Target, arylmalonate decarboxylase from Alphaproteobacteria: MRSETLAAAQRAGLTDLEGMPRLGVLVPPANPTVEPELARLLLPAGKLYAARFPVMPDTTLDERNARYIDLYGPTLGQMAGLSLNAAVVGLTGPSYRLLPDGDRALSERLGTEAMKVATASHAIGCLLEALGVRRLALVSPYQKALTAQAVAYWEAAGHDVVQVVSLSETFRAYEMGTADVQRGLDGISGEAQAVVISGTGLLTLPAILAARQAGSVPVLSSNIACAWWLRRAAGVRVSAPVLEAVLPEVA

Starting nanobody: EVQLVESGGRLVRTGGSLRLSCAASGFTTSKYIMGWFRQAPGKEREVVAAITRSNVFSWHADFVKGRFTISRDNAKNTVYLQMNSLKPEDTAVYYCAAAEGLLADGGLPKAYWGQGTQVTVSS

Modelled complex:
Amino acid sequence: MRSETLAAAQRAGLTDLEGMPRLGVLVPPANPTVEPELARLLLPAGKLYAARFPVMPDTTLDERNARYIDLYGPTLGQMAGLSLNAAVVGLTGPSYRLLPDGDRALSERLGTEAMKVATASHAIGCLLEALGVRRLALVSPYQKALTAQAVAYWEAAGHDVVQVVSLSETFRAYEMGTADVQRGLDGISGEAQAVVISGTGLLTLPAILAARQAGSVPVLSSNIACAWWLRRAAGVRVSAPVLEAVLPEVA
Amino acid sequence: EVQLVESGGRLVRTGGSLRLSCAASGFTTSKYIMGWFRQAPGKEREVVAAITRSNVFSWHADFVKGRFTISRDNAKNTVYLQMNSLKPEDTAVYYCAAAEGLLADGGLPKAYWGQGTQVTVSS
Repeated sequence: MRSETLAAAQRAGLTDLEGMPRLGVLVPPANPTVEPELARLLLPAGKLYAARFPVMPDTTLDERNARYIDLYGPTLGQMAGLSLNAAVVGLTGPSYRLLPDGDRALSERLGTEAMKVATASHAIGCLLEALGVRRLALVSPYQKALTAQAVAYWEAAGHDVVQVVSLSETFRAYEMGTADVQRGLDGISGEAQAVVISGTGLLTLPAILAARQAGSVPVLSSNIACAWWLRRAAGVRVSAPVLEAVLPEVA
Repeated sequence: EVQLVESGGRLVRTGGSLRLSCAASGFTTSKYIMGWFRQAPGKEREVVAAITRSNVFSWHADFVKGRFTISRDNAKNTVYLQMNSLKPEDTAVYYCAAAEGLLADGGLPKAYWGQGTQVTVSS
């Protein structure tokens, strides 16, 4: 009875969530993309929980990035009752100030043996290492100063950044869609072993899938790396068809 | 000893052009982010431009956008600032800097600094 109940539910596309790890994400208040992209990438693992950073009115992106790190601990604390198995910080900008060693140290300090934590930038770094990437190209939705910080971060991590494609003169990632990302990916040429799309706010997955199907090198969004990292950190064993479609190298 | 030596600063007329050079010794500039800063009399030092280790990306402050260009020649261990369409408000001491990373406001943590070169733009 219970076994056939679960089988019938799975034939209807309802994944059994019993026993699956609980996964967390910290989200900037106005970011419209982290939650829907992670949810799709993690399917059929459906226990994803979000906490939002507070709104910071009358601030620039740079000002908010300077303040976010002090909020990571308190914001994770909002989910303490969920007994999360792993969590990610769904933004990249603040990590660039720390450089990779500082970013890794922060990730370790936020986590416990029971709940591993990574920033999005640290998760991307882990994925680049797992793929053996030395040379990368960067697609950035950020203004030039923050894009330069991102390049410095990856260079300090030991990567050769061989190309940068800027999507905009100002931060407009939350307003960009598939066509913008596709134009950025079409601009990639040369010897990169992978492409990193900076930030968690871009809608990326259809453009990434299309580029991969056309034979591109691996394309890593921040949200792809977060999904991959969360699954590994929490021991998720069930197959993730969307993640495998956009990044079959991790299957 | 690590040293950065700026050169090329001089008096120029409004609308003129000037190229600053920064020669490094005691270290290899390709291992660092390089930047140009300036300090006008009575004002705080401010970032003008920066260029990443790989030369694939550079950044310029809004007040010089379109007029100034940072570049580097790793074979000569030298960083340049090409300054076009100069204005009297560009008058300052210009400093070269090398660092491992950038801050959000363009600052260079743990930077090595040059001694500076004076640029004066006459009306």

The site centers on the target helix spanning K144 to A156, with V161 to S166, D62, R97 and L99 nearby. Numbering is sequential along each chain, not by antibody convention. Every structure and outcome here is a computer's prediction, not a laboratory measurement.

Binder T52, in CDR2, rests against target V151. Does T52S make a stronger binder, a weaker one, or no change?

Prediction: Weaker, with no reliable placement on the target. Serine lacks threonine's methyl group, which probably supplies useful nonpolar contact. The start remains the parent sequence, the running best on which each step builds.

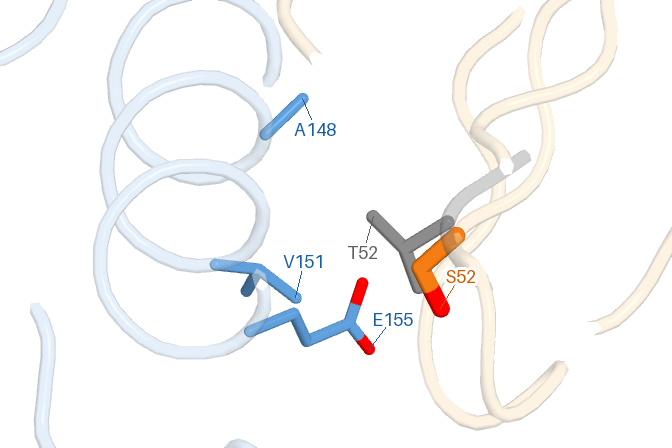
T52S beside target A148, V151 and E155, with the old side chain gray, the new one orange and target residues blue. Each close-up shows one of several predicted models, with close polar atoms joined by dashes; the text follows the consensus of the predictions, so the two can differ.

Binder F57 lies against target K144, T147, A148 and V164. In CDR3, G101 grazes target L99, and L103 grazes R97 and Q149. What happens to binding with F57I/G101S/L103F?

Prediction: It probably deteriorates, and the docking becomes uncertain. Losing the ring at 57 may be responsible, but this step cannot separate the three replacements.

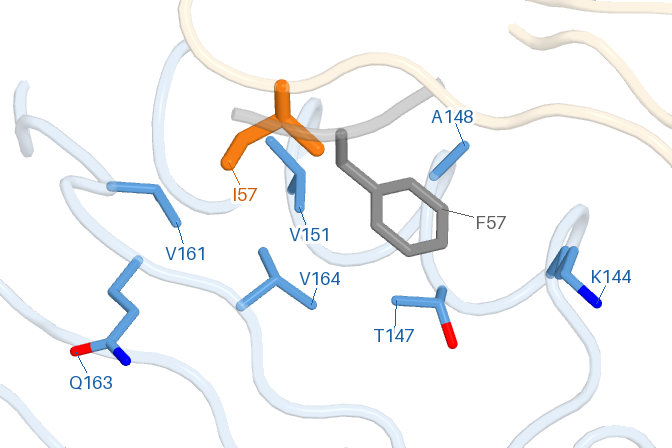
F57I among target K144, T147, A148, V151 and V164.

Binder T52 meets target V151, F57 spans the helix and V164, and L103 only brushes R97 and Q149. Would I regret ordering T52V/F57Y/L103Y?

Prediction: No, binding improves greatly, and this becomes the parent sequence. V52 contacts target A148, V151 and E155, while Y57 keeps the old ring's partners. Y103 settles against target R97, and binder A104 gains L146. Valine plausibly suits the nonpolar helix face, and tyrosine can lie along arginine, though the credit belongs to the set.

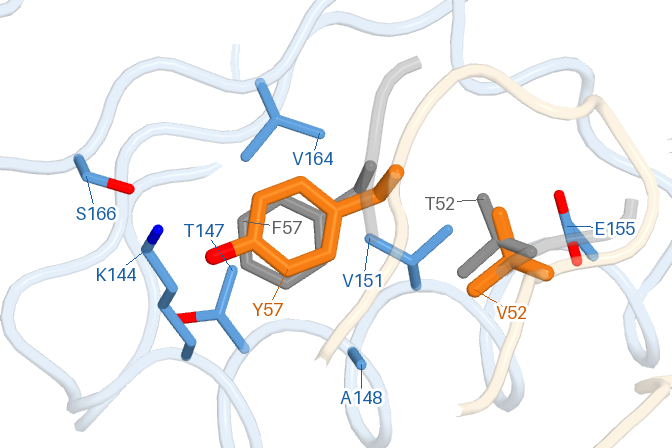
F57Y and T52V with target K144, T147, A148, V151, E155 and V164.

Binder R53 forms a salt bridge with target E155 and a hydrogen bond to the A152 backbone. Is R53K affinity-enhancing, affinity-reducing or neutral?

Prediction: Affinity-reducing. K53 still touches E155 and keeps a backbone hydrogen bond to it, but the salt bridge and A152 bond disappear. Binder V52 also loses target A148, and A104 loses L146. Charge alone apparently cannot replace arginine's reach and branched hydrogen-bonding tip.

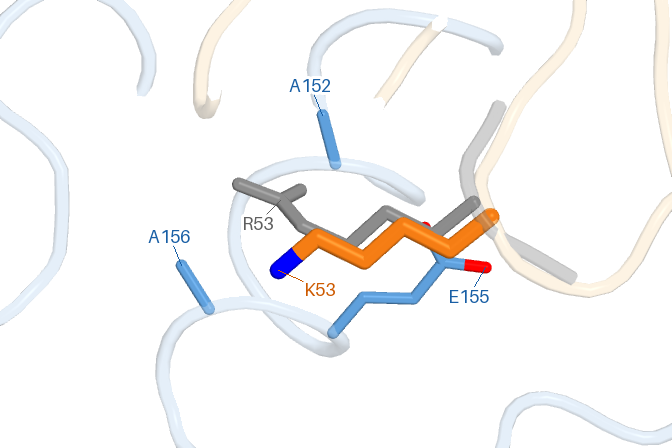
R53K beside target A152, E155 and A156.

Binder N55, in CDR2, has no lasting target contact. Where does N55G belong: stronger binder, weaker binder or no change?

Prediction: Stronger binder, and G55 joins the parent sequence. It makes no steady contact either, so contacts do not explain the gain. Glycine may let the loop turn with less strain.

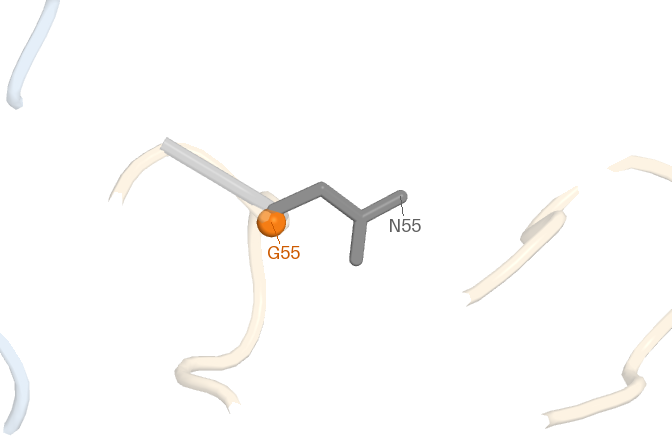
N55G, with no target residue close enough to draw.

Binder K110, in CDR3, also lacks a steady partner on the target. How does binding respond to K110E?

Prediction: It probably stays level. E110 likewise finds no partner, which may be why reversing the charge matters little. The parent sequence keeps K110.

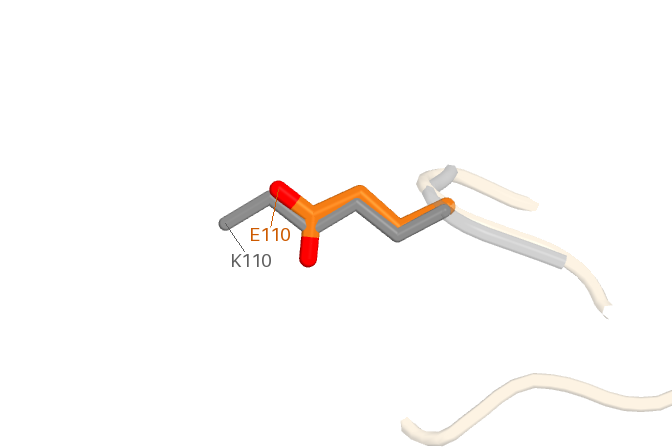
K110E, with no target residue nearby.

Binder I33, in CDR1, touches target A152; Y57 covers K144, T147, A148 and V164; and W59 meets K144 and A145. Is I33Y/Y57L/W59A an order I'd regret?

Prediction: Probably; binding gets far worse, with no dependable bound arrangement. Removing two aromatic rings may strip away helix contact, and tyrosine could crowd A152, but neither effect is isolated.

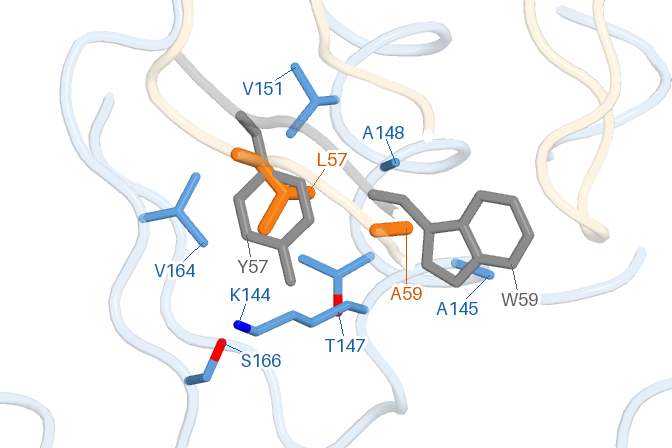
Y57L and W59A with target K144, A145, T147, A148 and V164.

Binder R53 contacts target A152, E155 and A156, S58 has no steady contact, and E100 skims L99. Does R53A/S58A/E100R enhance affinity, reduce it or leave it alone?

Prediction: It reduces affinity sharply. A53 retains only the backbone hydrogen bond to target E155, A58 gains nothing, and R100 still just skims L99. Losing arginine at 53 is the likeliest cause, consistent with R53K.

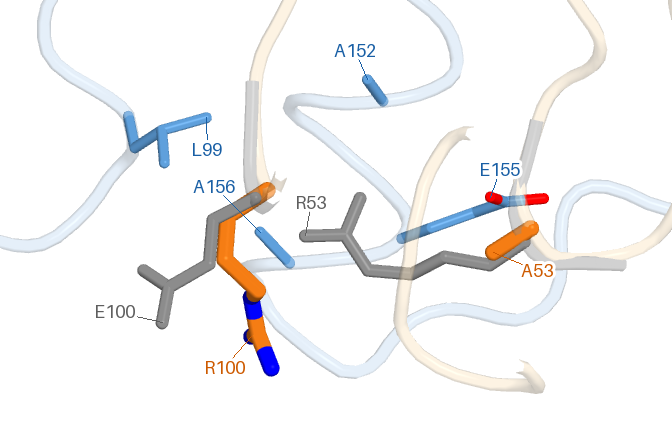
R53A and E100R with target L99, A152, E155 and A156.

Binder Y57 bridges the target helix and V164, L102 touches A148 and makes a backbone hydrogen bond to Q149, and D105 sits near the similarly charged target D62. Is Y57T/L102H/D105P stronger, weaker or unchanged?

Prediction: Much weaker, without a trustworthy docking. Any relief from charge repulsion seems outweighed, perhaps by the lost ring, the more polar histidine or proline's constraint on CDR3.

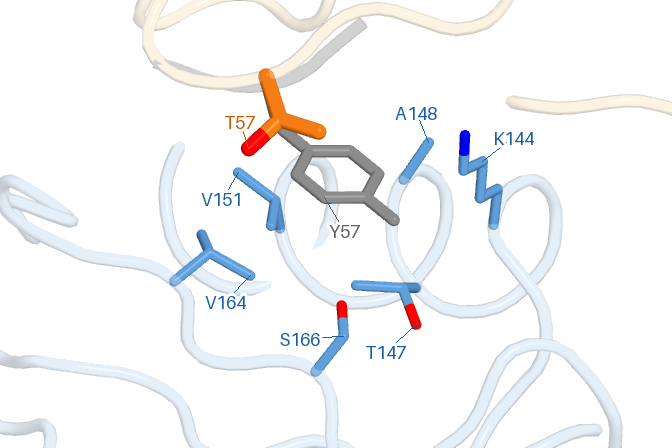
Y57T, laid onto the parent's pose, with target K144, T147, A148 and V164.

Binder V52 nestles against target A148, V151 and E155. What becomes of binding with V52F?

Prediction: It probably deteriorates badly. F52 adds target A152, Y57 reaches V151, and the binder's own H60 and D62 bond with target K144. However, Y57 loses target K144 and T147, and W59 loses A145. The bulky ring seems to shift its aromatic neighbors out of place, despite creating new contacts.

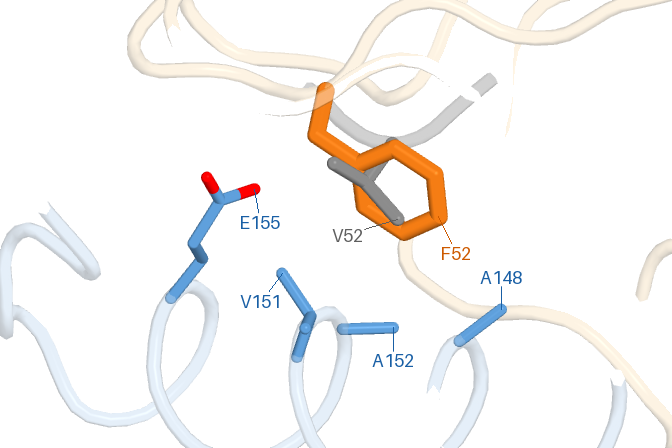
V52F against target A148, V151, A152 and E155.

Binder Y103 leans on target R97. Would ordering Y103H be cause for regret?

Prediction: Not really; binding is about unchanged. H103 also lies against R97, suggesting that a smaller ring suffices. The parent sequence keeps Y103.

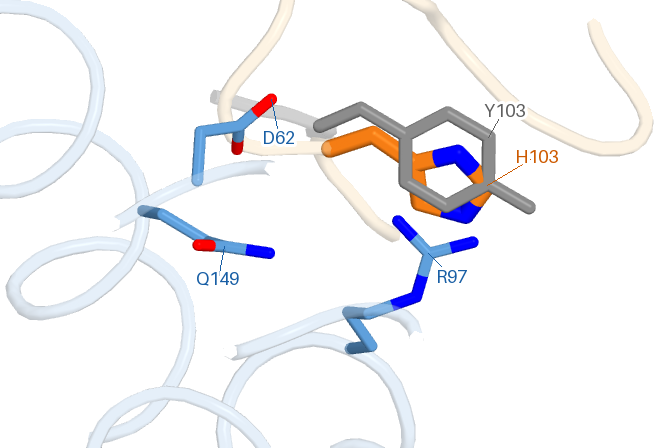
Y103H near target D62, R97 and Q149.

Binder V52 contacts target A148, V151 and E155; V56 lightly brushes the helix and V161 to V164; and L102 meets A148 and Q149. Is V52M/V56I/L102T enhancing, reducing or neutral for affinity?

Prediction: Strongly reducing. I56 engages target V161 and Q163, and Y57 gains V151 and a bond to the K144 backbone. But M52 loses E155, and T102 shifts its packing from A148 to Q149. Binder R53 loses target A152 and A156, and S54 loses a hydrogen bond to E155. Larger side chains may displace CDR2, echoing V52F, though no single replacement can be blamed.

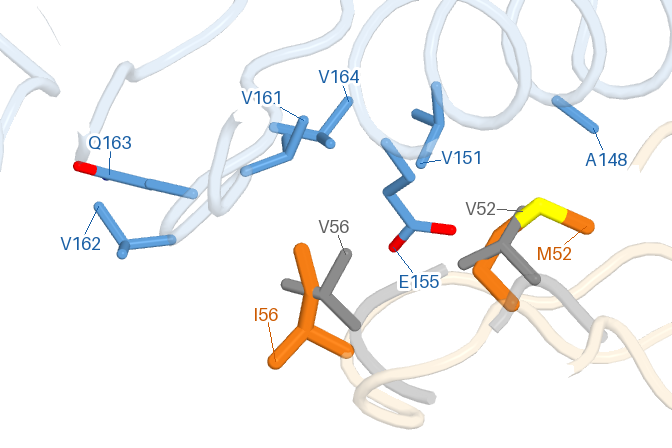
V52M and V56I with target A148, V151, E155 and V161 to V164.

Binder V56 and E100 touch the target only lightly, while Y57 lies across K144, T147, A148 and V164. Which bin fits V56M/Y57E/E100F: stronger, weaker or no change?

Prediction: Far weaker, and no convincing complex emerges. Charged glutamate is probably a poor substitute for a broad ring, although the other replacements may contribute.

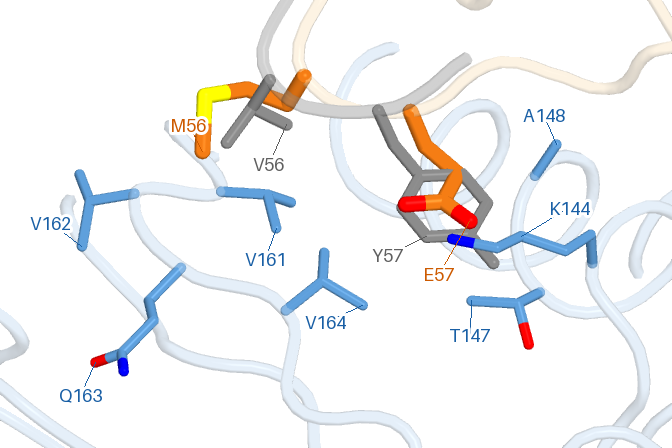
Y57E and V56M with target K144, T147, A148 and V161 to V164.

Binder T29, in CDR1, makes no persistent target contact. What does T29F do to binding?

Prediction: Binding probably improves, and F29 enters the parent sequence. It has no steady contact itself; elsewhere, binder Y57 gains target V151 and R53 loses its bond to the A152 backbone. These shifts do not clearly explain the gain, which may reflect packing within the nanobody.

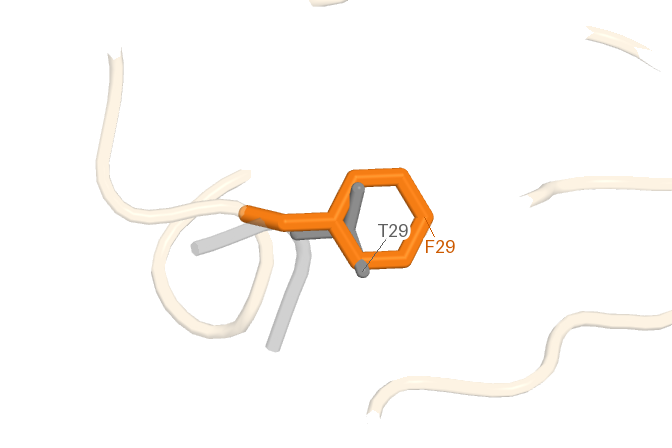
T29F, with no target residue within drawing range.

Binder Y103 still rests on target R97. Would I be sorry to order Y103R?

Prediction: Not really; binding stays about the same, and Y103 is retained. R103 keeps the contact despite bringing two positive charges together, perhaps because flat arginine tips can stack.

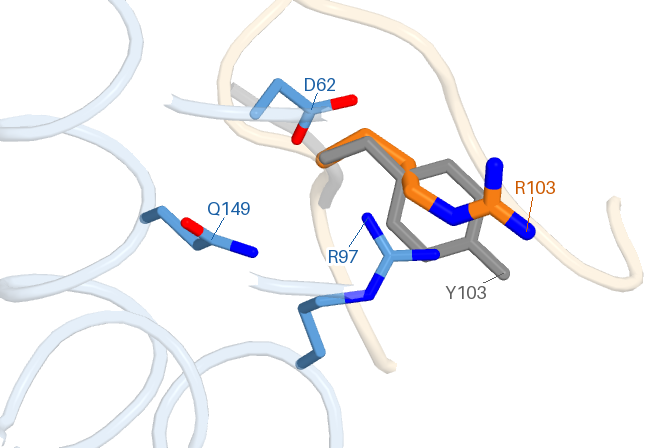
Y103R near target D62, R97 and Q149.

The best design overall carries T29F/T52V/N55G/F57Y/L103Y and is predicted to bind far better than the start, with a confidently modelled interface.

Its sequence: EVQLVESGGRLVRTGGSLRLSCAASGFTFSKYIMGWFRQAPGKEREVVAAIVRSGVYSWHADFVKGRFTISRDNAKNTVYLQMNSLKPEDTAVYYCAAAEGLYADGGLPKAYWGQGTQVTVSS

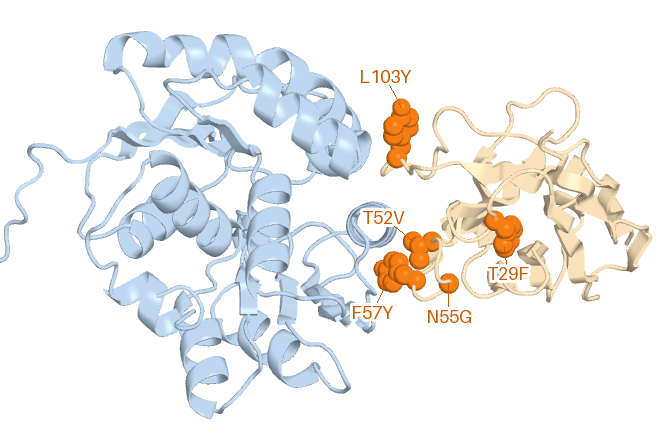
The whole final complex, with the target pale blue, the binder pale orange and side chains that differ from the start as orange spheres.

What does this target want from a binder?

The predictions favor a CDR2 fitted closely to the target helix: compact, nonpolar valine at 52, arginine at 53 and serine at 54 engaging target E155, and an aromatic ring at 57 spanning the helix and V164. Binder I33, W59 and L102 add nonpolar contact, though none is tested alone. Against target R97, position 103 accepts tyrosine, histidine or arginine. Glycine at 55 and phenylalanine at 29 appear to help indirectly.

The predictions disfavor serine or bulky residues at 52 and giving up arginine at 53, even for lysine. Every variant without a ring at 57 also fares worse, although each carries other replacements too.